# Editing an antibody against a head-tail adaptor

The target is a head-tail adaptor from Rhodobacterales, possibly just one domain of it: MKSPLLNRLLTLEAPTRAEDGAGGATLGWTPLGAHWAELRSTSAREGVAGGVEASAVTHRATLRWAPFDAPSRPTAQQRFREGRRVFDILGVTEADPRNAHLHVWLREGAPL

The starting binder is an antibody Fv, numbered sequentially along each chain: VH: EVQLQQSGTVLARPGASVKMSCEASGYTFTRYDMHWLKKRPGQGLEWIGTIDLYDGDTSYNQRFKGKAKLTAVTSTSTAYMELSSLTNEDSAVYYCTRHSDLKFGGNGLAYWGQGTTLTVSS VL: DIQMTQTTSSLSASLGDRVTISCRASQDIDNYLTWYQQKPDGTVKLLIYYASSLASGVPSRFSGSGSGTDYSLTISNLEQEDVANYFCQQERSLTLTFGGGTKLEIK

Predicted complex (target, then binder):
């Protein structure tokens, strides 16, 4: 069995609220830490009916297992960032009972 | 409280080997990686390598492959570093360290041992 | 390897001063930069991680800034306990590398 090649550095970010000076608020993102990961593209999602173009590329990240209660355990409310690339977290699954890795399922958003 | 207690000062001759220890307490030993660093006077710290204490997997700085060997004994919560074929270039203070949070990078090395001084003299 | 350079090896300043210590990386490290304090007795304390995040228990007179290749640690309102060696470290690559340090003295 071959171990994943953890050669991509992904920053885990949590959403934060930031007030703008115009009486509203924008959602910001606070870095929590980073994971070395293997990143594999899966497939692009089908286009959106109704004339609003949305293009989503999905990925699977493989990273070292983190306990459910650890700050490093990714959640669907968080995102990954690699440089200007942004990945929304769709879900987290156990990669293999023996290998102590996680799969994190991602949808790539607009770059920063 | 997290503590990393390192073994005492070592005096060695060129060509010998030394094995130093880092005993951890105050946390679940196997959940965190252990890093080893070298500090020579007048130089910055050098990263030697890292051991994953869950499965024993190691990664080394290329400059220390063949020089350093990282191991651990989980039943005593102790990490070890062996340095072989000693020269005066190996005279330094050596630290074991652990990251702030479980399985994160980028959050820095929050916990440090007190250092082990190695002196290699002919 | 990513080289980390602290061109100022020592600084002298007075109590109450504001000082800035610089660290430069040989390539973009995307804010994966950590600042440490090493006291004269050898103990090491993590001050700042991810370029600007203050570690738990660190006084707010410490702050970090910068991006890309250029980073700074600022210490406001210097106190006697701040006499130490300050060094940076990058975690952008698998090979961790460290700056040479900046020794701060109070005159």

The heavy-chain CDR3 lies along the target's L32–H35 strand and P67–S72 loop. Heavy-chain aspartates meet target R64, while the light chain covers target L9, P31 and W36.

Every structure and outcome here is computed, and none has been checked by experiment. Each mutant is compared with the template, the best design so far.

## 1. Heavy-chain L102->P / light-chain Y32->F

L102 rests against target P67 and A70, and its backbone hydrogen-bonds to S72. Y32 touches target L9 and A34 and hydrogen-bonds to T11.

Predicted affinity falls sharply. The mutant has no reliable pose, so contacts cannot say which edit is responsible.

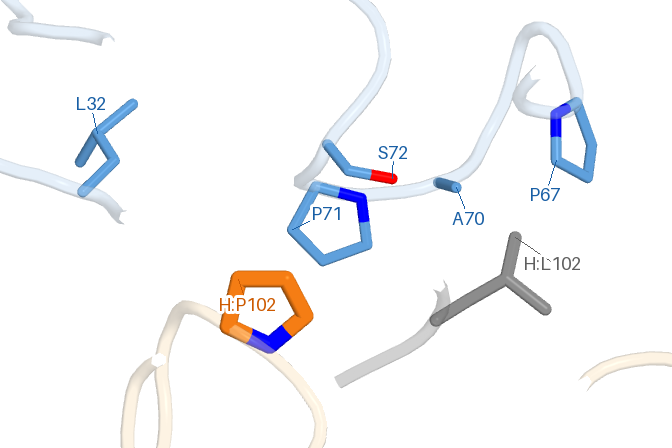
Heavy-chain L102->P laid onto the template's pose near target P67, A70 and S72, with the old side chain gray, the new one orange and the target blue. Throughout, dashed lines are the polar contacts of just the one model drawn; some don't hold up in repeat predictions, and the text doesn't count them.

## 2. Heavy-chain N107->E / light-chain L94->I

N107 hydrogen-bonds to the backbone of target L32, and L94 leans on target W36.

The mutant is far inferior by the score, and its placement is uncertain. Glutamate cannot donate a hydrogen bond as asparagine does, which may matter, but neither edit is tested alone.

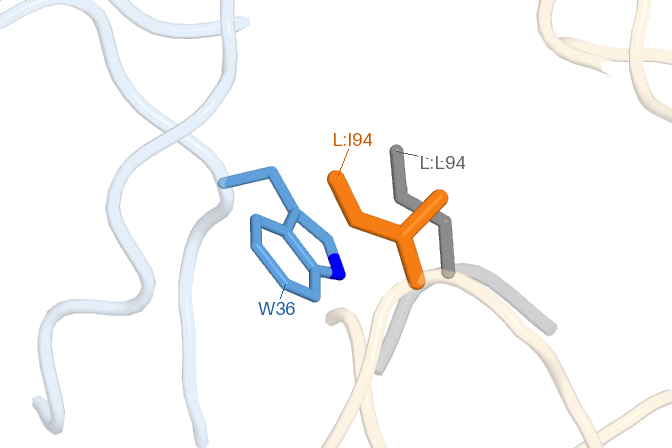
Light-chain L94->I beside target W36.

## 3. Heavy-chain G105->V

G105 forms a backbone-to-backbone hydrogen bond with target A34.

Predicted affinity rises, making this the new template. Valine keeps the bond and adds contact with target A34 and W36. Its branched side chain suits an extended backbone and probably covers nonpolar surface that glycine leaves bare.

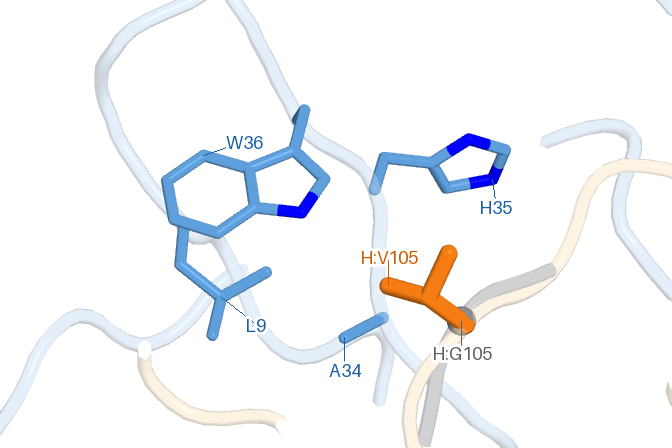
Heavy-chain G105->V near target A34, H35 and W36.

## 4. Heavy-chain D33->L / light-chain D30->P

Both aspartates form salt bridges, D33 with target R64 and D30 with target R81.

Here predicted affinity falls steeply. Leucine only grazes R64, and proline makes no lasting contact. Heavy-chain D57 picks up R64, but this apparently cannot offset the lost charge pairs and light-chain Y50's lost hydrogen bond to R81.

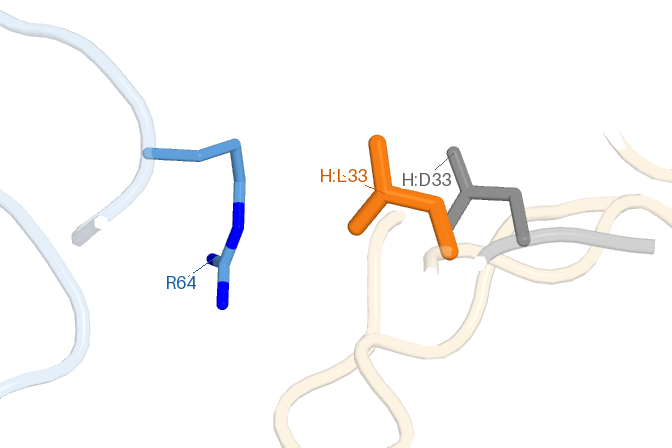
Heavy-chain D33->L beside target R64.

## 5. Heavy-chain D101->Y / L102->P

D101 has no stable target contact, while L102 still meets target P67, A70 and S72.

The pair is superior by the score and is carried forward. Y101 reaches target P71, and P102 preserves leucine's contacts. An aromatic ring against proline is a plausible gain, and P102 may stiffen the loop. Mutant 1 therefore does not rule out proline here.

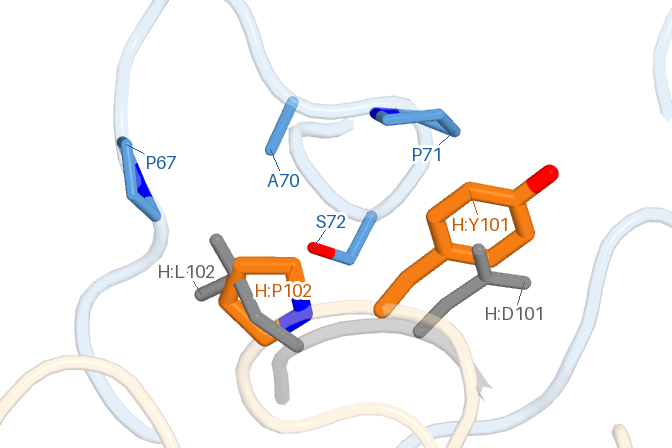
Heavy-chain D101->Y / L102->P near target P67, A70, P71 and S72.

## 6. Heavy-chain Y54->R / light-chain Y32->F / Y50->W

In this template, Y54 has no consistent partner. Y32 meets target L9, A34 and T11, while Y50 touches target T11 and P31 and hydrogen-bonds to R81.

Predicted affinity rises, and all three edits join the template. R54 lies against target W65 and N99, bonding to the N99 backbone. F32 keeps L9 and A34, and W50 spreads over target P31–G33. Heavy-chain D55 and D57 now pair with target R64 in place of D33. The broader coverage may outweigh the lost tyrosine hydrogen bonds, though no single edit can take credit.

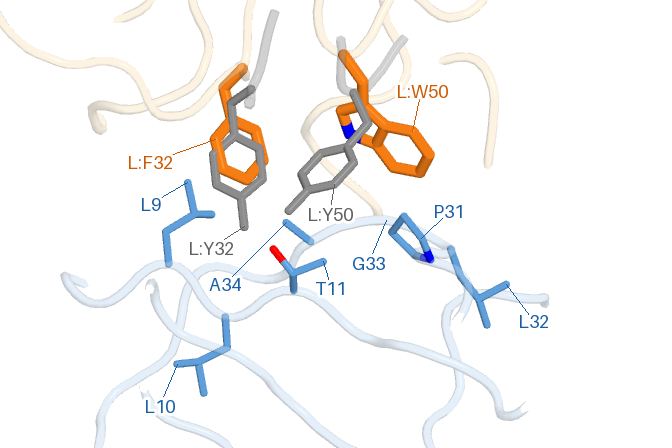
Light-chain Y32->F / Y50->W near target L9, T11 and P31–A34.

## 7. Heavy-chain N107->S / light-chain F32->V

N107 bonds to the backbone of target L32, and F32 covers target L9 and A34.

Predicted affinity holds about level, so the template stays. Serine loses the bond and valine only brushes L9. Heavy-chain K103 gains a backbone hydrogen bond to target H35, perhaps compensating.

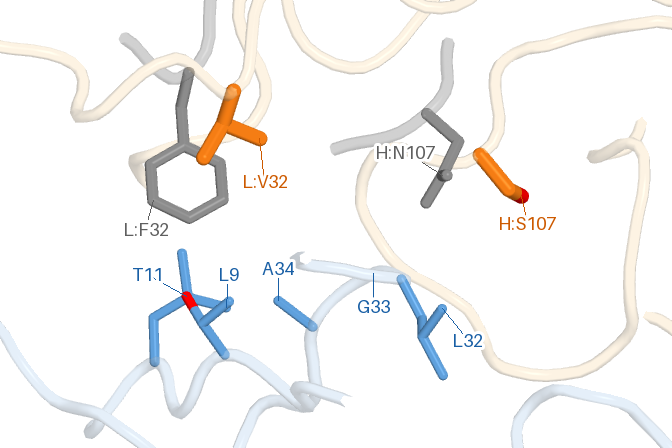
Heavy-chain N107->S / light-chain F32->V near target L9, L32 and A34.

## 8. Heavy-chain D52->E / F104->V / light-chain D30->G

D52 pairs with target R64. F104 nestles among target L12, L32–H35, P71 and S72, while D30 now just skims target G83.

By the score, this mutant is inferior. Valine no longer reaches L12, L32 or P71, and glycine has no steady partner. E52 loses the salt bridge despite keeping its charge, as do heavy-chain D55 and D57, although D33 regains one. Poorer pocket filling and disturbed charge pairing could both contribute.

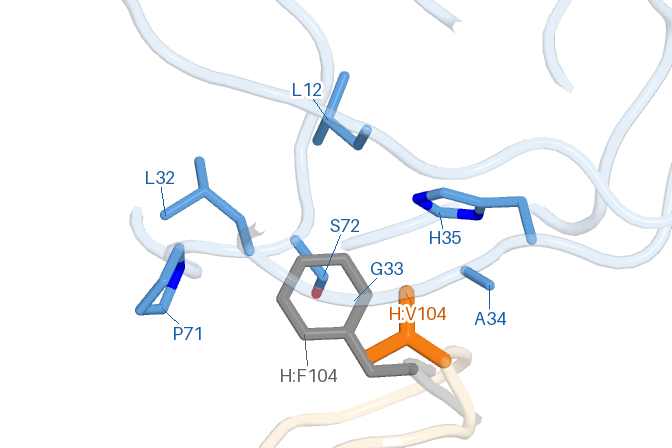
Heavy-chain F104->V among target L12, L32–H35, P71 and S72.

## 9. Heavy-chain R54->K / D55->F / D57->R

R54 contacts target W65 and N99, and both aspartates pair with target R64.

Predicted affinity is essentially unchanged, and the edits are not kept. K54 retains the N99 backbone bond, and F55 settles against target R98–A100. R57 brings positive charge near R64, a cost that the new packing and a restored heavy-chain D33 salt bridge may balance.

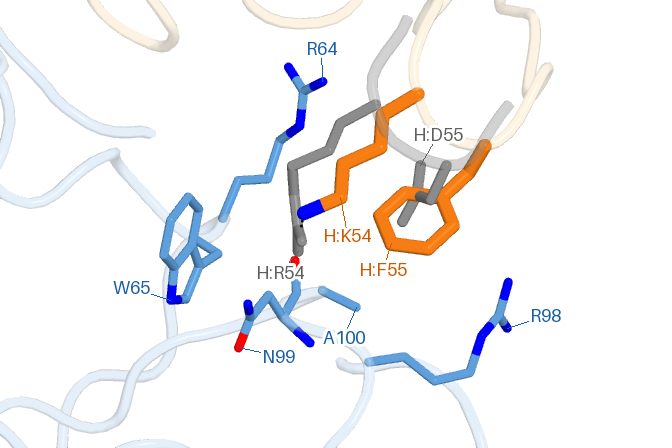
Heavy-chain R54->K / D55->F near target R64, W65 and R98–A100.

## 10. Heavy-chain F104->Q

F104 fills the pocket between the target's strand and loop.

With this lone edit, predicted affinity falls. Glutamine hydrogen-bonds to target H35 but loses L12, L32 and P71, and heavy-chain D55 and D57 let go of target R64. A polar amide seems a poor substitute for a ring among these nonpolar residues.

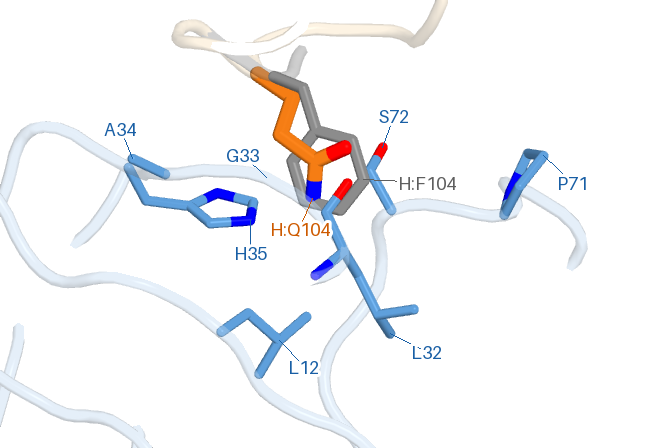
Heavy-chain F104->Q among target L12, L32, H35 and P71.

## 11. Heavy-chain R31->K / R54->Y / light-chain W50->Y

R31 touches target P67 and pairs with D69. R54 meets target W65 and N99, and W50 covers target P31–G33.

The combination proves inferior by the score. K31 keeps arginine's contacts, so the two reversions are likelier causes. Y54 trades W65 and N99 for a bond to the target's R98 backbone, while Y50 regains target R81 but gives up L32 and G33.

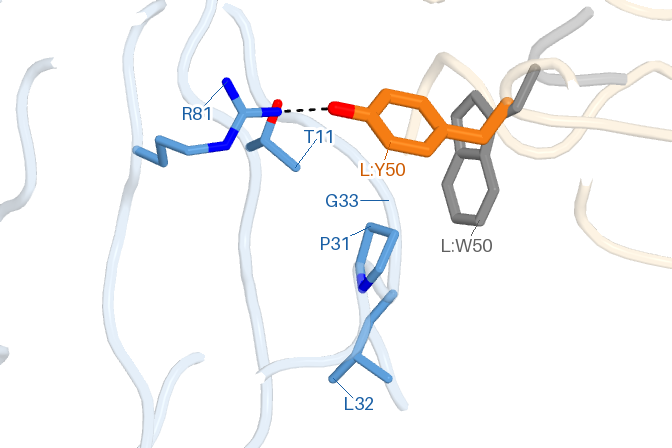
Light-chain W50->Y near target P31–G33 and R81.

## 12. Heavy-chain R54->Y / V105->K

R54 holds the target's N99 backbone and touches W65, while V105 sits against target A34 and W36.

Predicted affinity falls. K105 retains valine's contacts, including the backbone bond, but Y54 scarcely reaches N99, and heavy-chain D57 loses its bridge to target R64. Losing R54 may be the cost shared with mutant 11, though lysine's charge could also hurt.

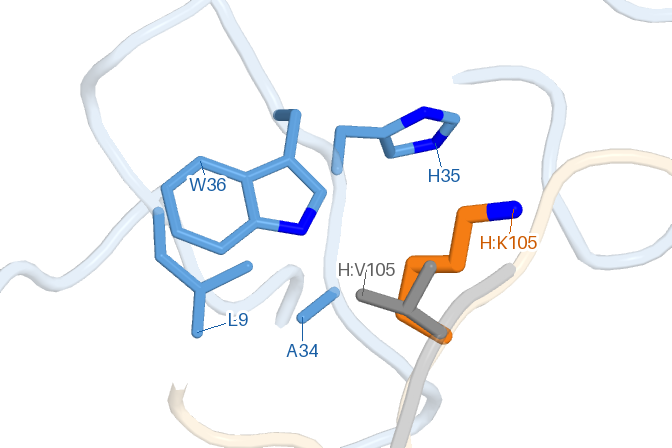
Heavy-chain V105->K near target A34 and W36.

## 13. Heavy-chain F104->M / light-chain L94->I

F104 occupies its pocket, reaching target L12, L32 and P71, and L94 touches target W36.

The score is about even, and the template stands. Methionine loses L12 and P71 but keeps L32, unlike valine or glutamine, suggesting that a long nonpolar side chain can suffice. Isoleucine keeps W36, which points tentatively to heavy-chain N107->E as the problem in mutant 2.

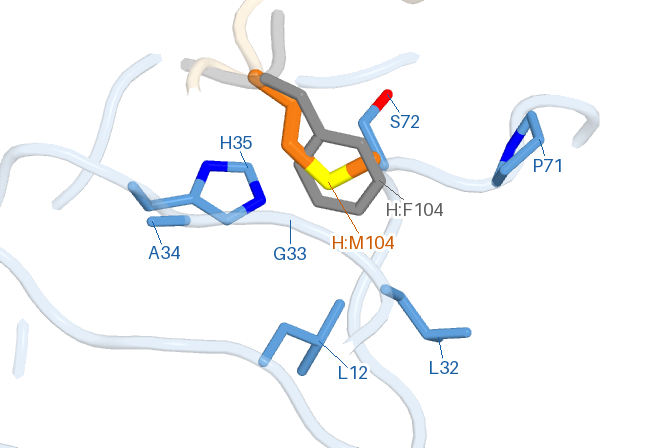
Heavy-chain F104->M among target L12, L32–H35 and P71.

## 14. Heavy-chain F104->P / light-chain L94->R

F104 lies along target L32–H35 and reaches L12, P71 and S72, while L94 rests on target W36.

This time predicted affinity falls. R94 keeps W36 and adds a bond to the target's L6 backbone. Proline, however, makes only glancing contacts, and heavy-chain N107 loses its bond to target L32. The underfilled pocket is the likelier cause.

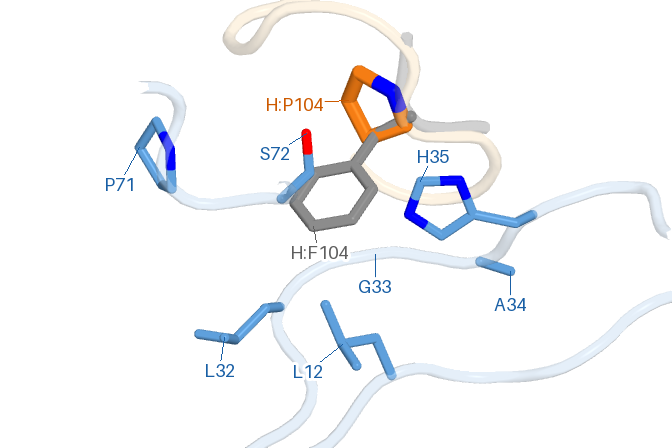
Heavy-chain F104->P among target L32–H35, P71 and S72.

## What this target wants

Mutant 6 is the best design overall, with a confidently modelled interface and predicted affinity far above the start. It carries heavy-chain Y54->R / D101->Y / L102->P / G105->V and light-chain Y32->F / Y50->W.

Its sequence is: VH: EVQLQQSGTVLARPGASVKMSCEASGYTFTRYDMHWLKKRPGQGLEWIGTIDLRDGDTSYNQRFKGKAKLTAVTSTSTAYMELSSLTNEDSAVYYCTRHSYPKFVGNGLAYWGQGTTLTVSS VL: DIQMTQTTSSLSASLGDRVTISCRASQDIDNFLTWYQQKPDGTVKLLIYWASSLASGVPSRFSGSGSGTDYSLTISNLEQEDVANYFCQQERSLTLTFGGGTKLEIK

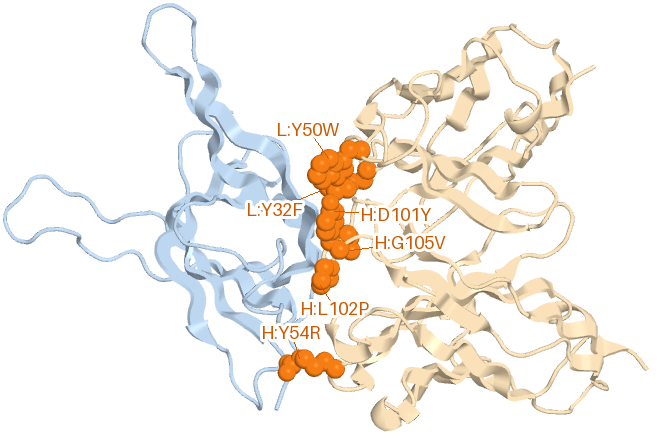
The final complex, with the target pale blue, the binder pale orange and side chains that differ from the start as orange spheres.

The predictions favor a large nonpolar side chain at heavy-chain 104, phenylalanine or perhaps methionine, between the target's L32–H35 strand and P71–S72. Beside it, heavy-chain V105 covers target W36 while keeping the backbone bond to A34. Heavy-chain Y101 and P102 help as a pair, although the Y101 contact with target P71 does not persist in the final model.

Around this core, the predictions favor heavy-chain aspartates near target R64, with D52 the steadiest partner, and a long basic residue at heavy-chain 54 to reach the target's N99 backbone. The light chain supplies nonpolar cover, with W50 over target P31–G33, F32 over L9 and L94 against W36, though these preferences rest on combined edits.

Avoid small or polar residues at heavy-chain 104. Be wary, too, of glutamate at heavy-chain 107, a return to tyrosine at heavy-chain 54, and removing salt bridges without adding contact elsewhere.